The target is a Holliday junction resolvase, an enzyme that cuts four-way DNA junctions. The binder, a nanobody, addresses the end of a helix and the loops beside it.

Target sequence: MNSKQKGARGERELSSKLKEHGYDCRRGQQYCGSNGDADVIGLPNIHIECKRVERLNIYDAIAQAKADAKNGDMPTVFHRKDRCEWLVTMTLDDWMKIYKGSELS

Starting nanobody: QVQLVESGGGLVQTGGSLRLSCAASGRTDSINIMGWFRQAPGKEREFVSSIFWDEGFTFYANSVKGRFTISRDNAKNTVYLQMNSLKAEDTAVYYCAASVSKKGRVGEKGVYDYWGQGTQVTVSS

Numbering runs sequentially along each chain and follows no antibody scheme. All structures and outcomes here are computed, and none has been tested experimentally.

The site takes in the target's helical S16, K19, E20 and H21, and its loop residues G22, Y23, D24, R26, I41, G42 and P44. The nanobody's CDR2 lies against the helix end, while CDR1 and CDR3 meet the loops. Each variant is compared with the reference, the best design so far, which is initially the starting nanobody.

The first variant changes N to H at position 32 in CDR1, where the asparagine only grazes the target's D24. The mutation is predicted to be tolerated, without displacing the reference. The histidine rests against the target's R26 and hydrogen-bonds to it, but the binder's K103 loses its salt bridge to D24, so gain and loss may cancel.

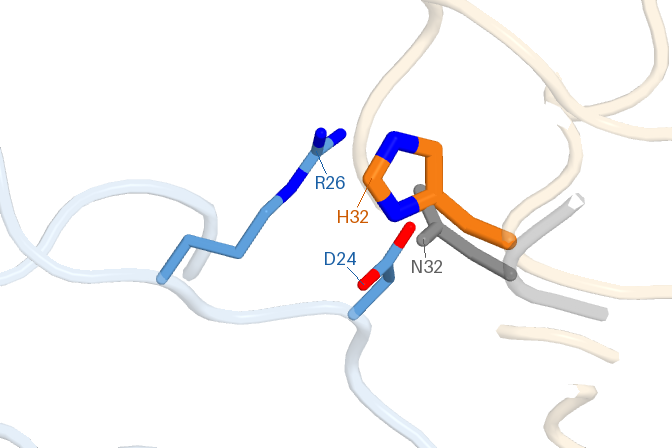
N to H at position 32 near the target's D24 and R26, with the old side chain gray, the new one orange and target residues blue. The close-ups each come from a single predicted structure, whose polar contacts are dashed; the description keeps to bonds found in a majority of the models.

In CDR3, S to H at position 101 replaces a serine with no lasting target contact. Predicted binding is essentially unchanged. The histidine finds no partner either, and the binder's K103 trades its salt bridge with D24 for contact with the target's I41.

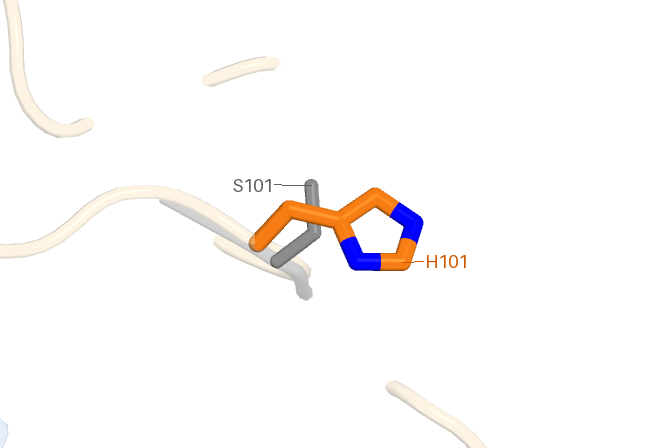
S to H at position 101, with no target residue close enough to draw.

Next door, K to S at position 102 removes a lysine that just brushes the target's D24. This variant is expected to bind about as well as the reference. The serine sits against the target's D24 and R26, hydrogen-bonding to the backbone of D24 and to R26. The binder's K103 escapes the like charge of R26 but gives up its salt bridge, apparently an even exchange.

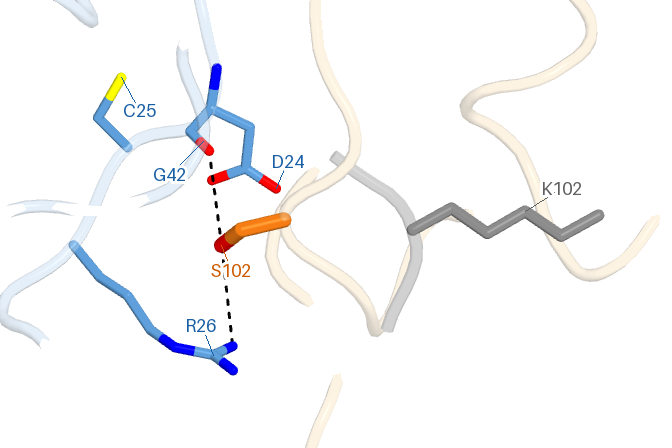
K to S at position 102 near the target's D24, R26 and G42, with the old binder laid onto the new pose.

F to W at position 52 enlarges a CDR2 ring that lies against the target's K19 and D24. It is predicted to be severely damaging. No reliable binding pose emerges, perhaps because the indole needs more room than this spot offers.

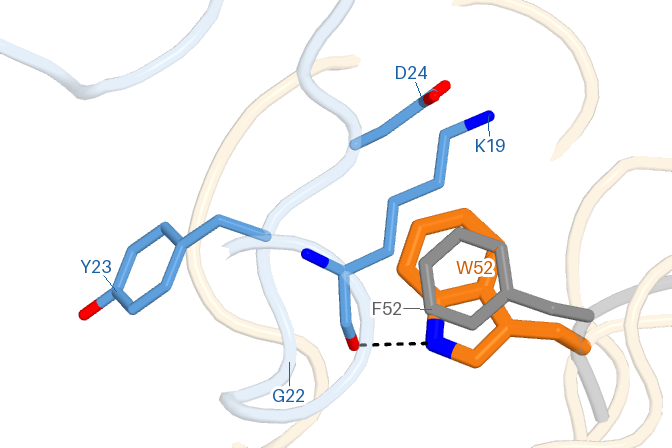
F to W at position 52 beside the target's K19, G22, Y23 and D24.

With S to A at position 99, CDR3 loses a hydroxyl from a residue at the fringe of the target's D24. The prediction is neutral. The alanine makes no persistent target contact, suggesting that the serine contributes little.

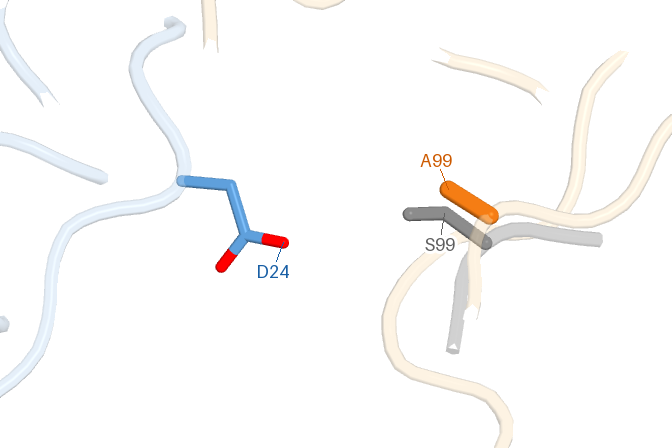
S to A at position 99 near the target's D24.

The binder's E55, in CDR2, leans on the target's K19 and forms a salt bridge with it. E to R at position 55 is expected to give a much weaker binder. The complex has no dependable arrangement, probably because an attractive charge pair becomes a repulsive one.

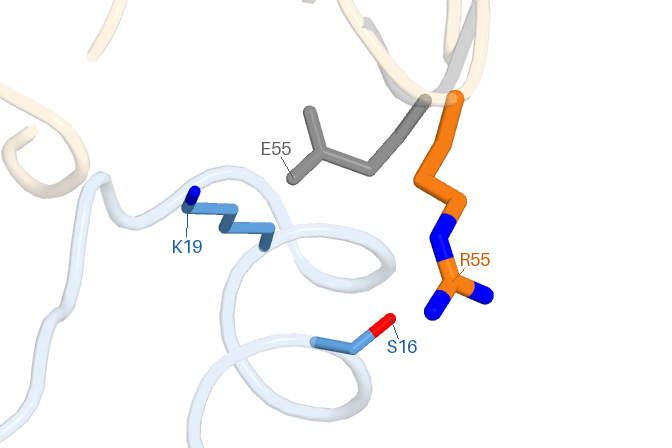
E to R at position 55 near the target's S16 and K19, with the variant laid onto the reference pose.

F to Q at position 57 puts a polar amide in place of a CDR2 ring covering the target's K19 and E20. The predicted effect is damaging, and the binder's placement becomes uncertain. Both target residues have hydrocarbon stems beneath their charged tips, and these plausibly prefer a nonpolar neighbor.

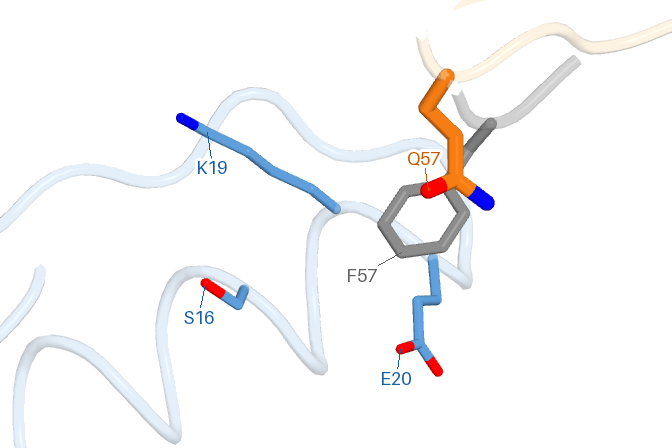
F to Q at position 57 beside the target's S16, K19 and E20.

Another variant combines N to F at position 32, F to D at position 57 and G to V at position 104. In the reference, N32 skims the target's D24, F57 covers K19 and E20, and G104 makes a backbone-to-backbone hydrogen bond with D24. Far weaker binding is predicted, with no trustworthy pose. Aspartate could repel E20 and valine could distort the CDR3 backbone, but the effects cannot be separated.

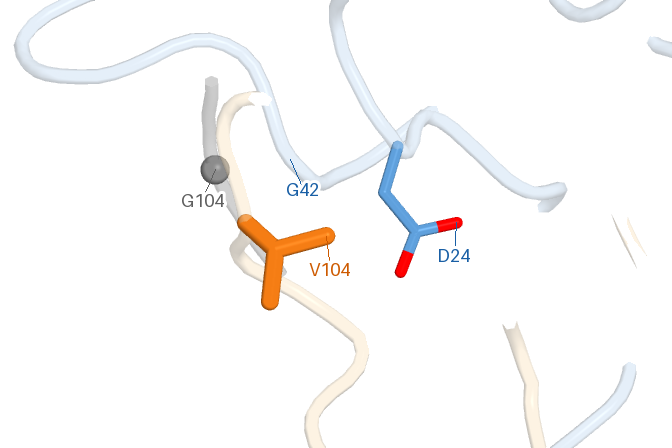
G to V at position 104 near the target's D24 and G42.

R to Y at position 105 replaces a CDR3 arginine resting on the target's Y23. The mutation is predicted to be advantageous, and this variant becomes the reference. The tyrosine spans the target's G22 and Y23, and the binder's F52 now reaches G22 too. Nearby, K103 loosens its packing on D24 and R26 but hydrogen-bonds to the D24 backbone, while G104 loses its bond there. A flat ring probably suits the surface that glycine, lacking a side chain, leaves open.

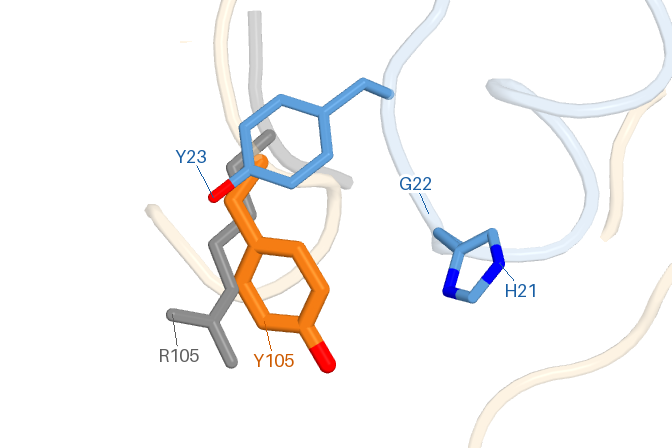
R to Y at position 105 beside the target's H21, G22 and Y23.

On this background come F to W at position 57, F to Y at position 59 and Y to L at position 105. The outgoing rings contact the target's K19 and E20, E20 and G22, and G22 and Y23, respectively. Together the mutations are predicted to be highly damaging, and no convincing complex forms. Crowding in CDR2 or loss of the CDR3 ring could be responsible.

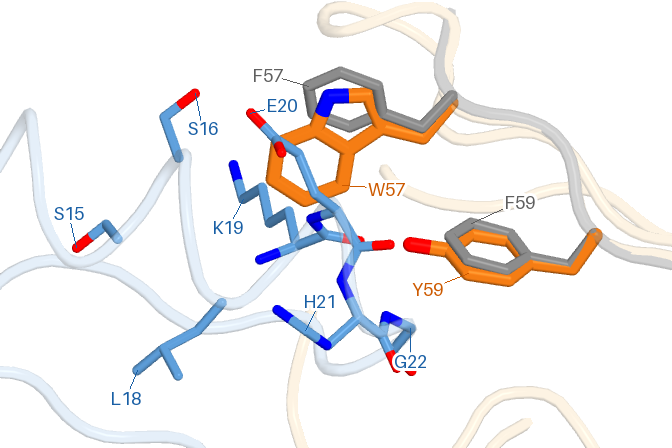
F to Y at position 59 and F to W at position 57 along the target's K19, E20, H21 and G22, with the variant laid onto the reference pose.

The next variant brings together N to H at position 32, I to H at position 33 and K to S at position 102. In the current reference, N32 hydrogen-bonds to the target's D24 and R26, I33 touches D24, and K102 has no regular partner. The result is expected to be a stronger binder, and it becomes the reference with Y105 retained.

H32 keeps those hydrogen bonds and adds packing on R26, while H33 stays against D24. S102 bonds to the D24 backbone and contacts the target's I41. The binder's G104 regains its backbone bond, and K103 gives up its bonds to D24 along with its unfavorable closeness to R26. Neutral polar groups may suit this patch of mixed charge. No single mutation earns the credit, since H32 and S102 are each neutral on the starting design and H33 is never tested alone.

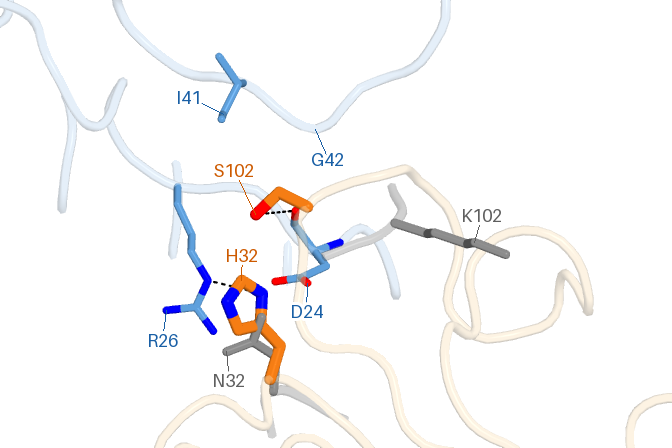
N to H at position 32 and K to S at position 102 near the target's D24, R26, I41 and G42.

F to W at position 52 is now applied to this reference, whose phenylalanine contacts the target's K19, G22 and D24. The predicted damage is large. Again the binder cannot be placed with confidence, consistent with a tight space for this ring.

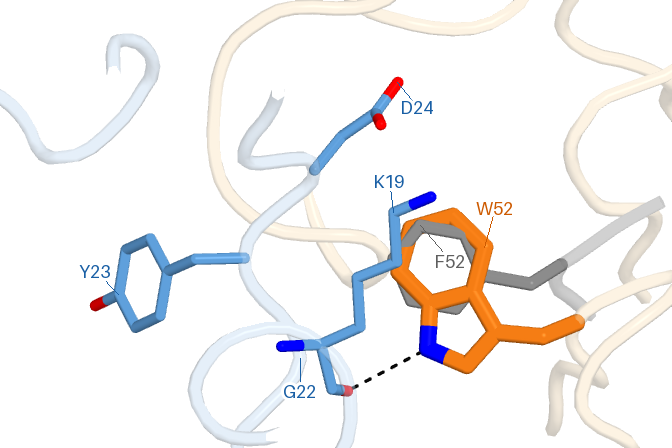
F to W at position 52 beside the target's K19, G22, Y23 and D24.

Y to G at position 105 strips away the ring lying over the target's G22 and Y23. A weaker binder is expected. Glycine scarcely reaches either residue, and the binder's F52 loses contact with G22, which suggests the tyrosine both covers this surface and helps seat CDR2.

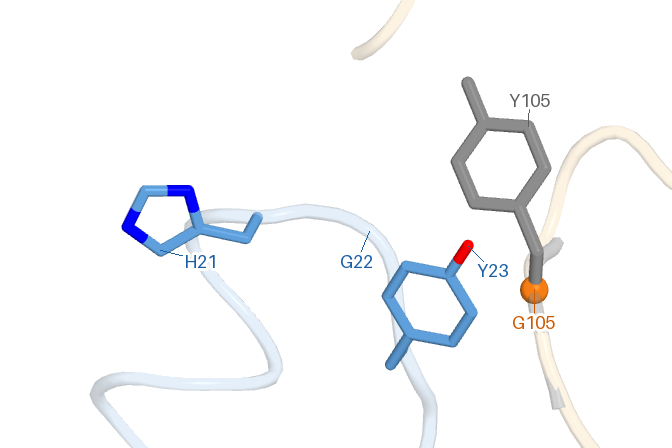
Y to G at position 105 beside the target's H21, G22 and Y23.

E to G at position 55, S to G at position 102 and Y to N at position 105 are then made together. The old residues supply the salt bridge to the target's K19, a hydrogen bond to the D24 backbone, and cover for G22 and Y23. The combination is predicted to be very damaging. Its pose is unresolved, plausibly because several anchors go at once.

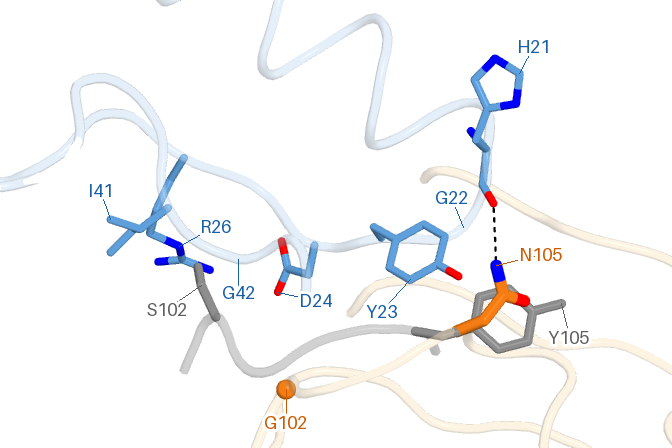
Y to N at position 105 and S to G at position 102 near the target's G22, Y23, D24, R26 and I41.

Within CDR2, one variant carries F to Y at position 52, E to R at position 55 and F to Y at position 59. The original rings span the target's K19, E20, G22 and D24, and the glutamate pairs with K19. Predicted binding drops sharply, leaving no credible pose. The charge reversal is harmful alone and could explain this, so the tyrosines cannot be judged.

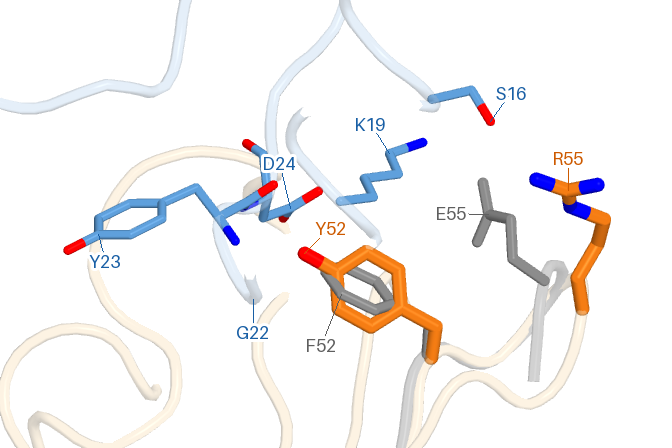
F to Y at position 52 and E to R at position 55 near the target's K19, G22 and D24, with the variant laid onto the reference pose.

F to D at position 57 is combined with S to D at position 101 and Y to A at position 105. F57 and Y105 cover the target's K19, E20, G22 and Y23, whereas S101 is only marginally near D24. This is expected to be a far weaker binder, with no well-defined pose. Losing both rings while adding acids near E20 and D24 is a likely cause, though the shares are unknown.

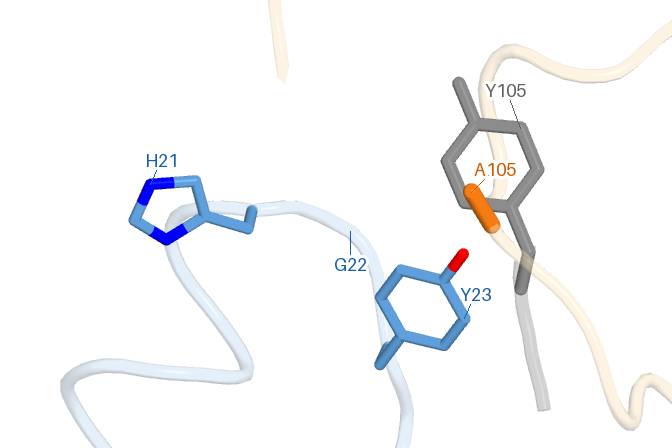
Y to A at position 105 beside the target's H21, G22 and Y23.

F to L at position 57 swaps the ring on the target's K19 and E20 for a branched aliphatic side chain. It is predicted to be tolerated, and the reference stands. Leucine keeps both contacts, so nonpolar character seems to matter more here than aromaticity.

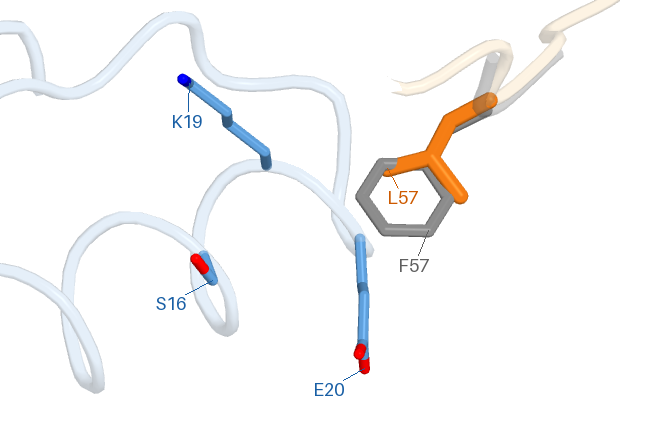
F to L at position 57 beside the target's S16, K19 and E20.

The best design carries H32, H33, S102 and Y105. It is predicted to be a much stronger binder than the starting nanobody, although its modelled interface is only moderately certain.

Best design: QVQLVESGGGLVQTGGSLRLSCAASGRTDSIHHMGWFRQAPGKEREFVSSIFWDEGFTFYANSVKGRFTISRDNAKNTVYLQMNSLKAEDTAVYYCAASVSSKGYVGEKGVYDYWGQGTQVTVSS

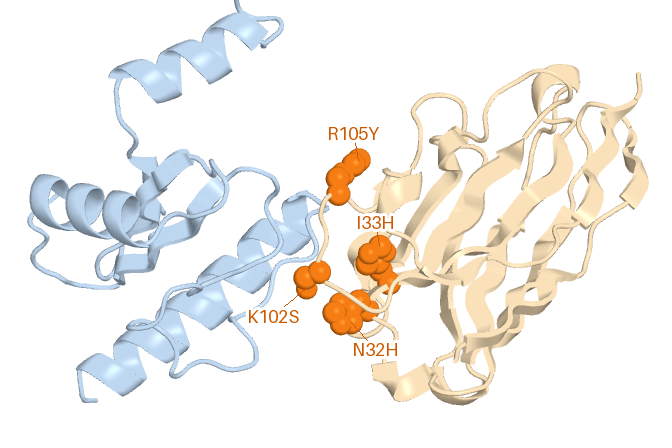
The whole complex, with the target pale blue, the binder pale orange and side chains that differ from the start as orange spheres.

Against the target's helix, the predictions favor an acidic residue at binder position 55 to pair with K19, phenylalanine at 52, and a nonpolar side chain, F or L, at 57. F59 contacts E20 and G22, but is never varied alone. Over the target's G22 and Y23, they favor tyrosine at 105, with G104 and V106 making backbone hydrogen bonds to D24 and G22. Around D24 and R26, they favor H32, H33 and S102 as a set. Positions 99 and 101 accept the single substitutions tried, and the K103 salt bridge appears dispensable. The predictions argue against tryptophan at 52, a positive charge at 55, a polar side chain at 57, and removing the side chain at 105.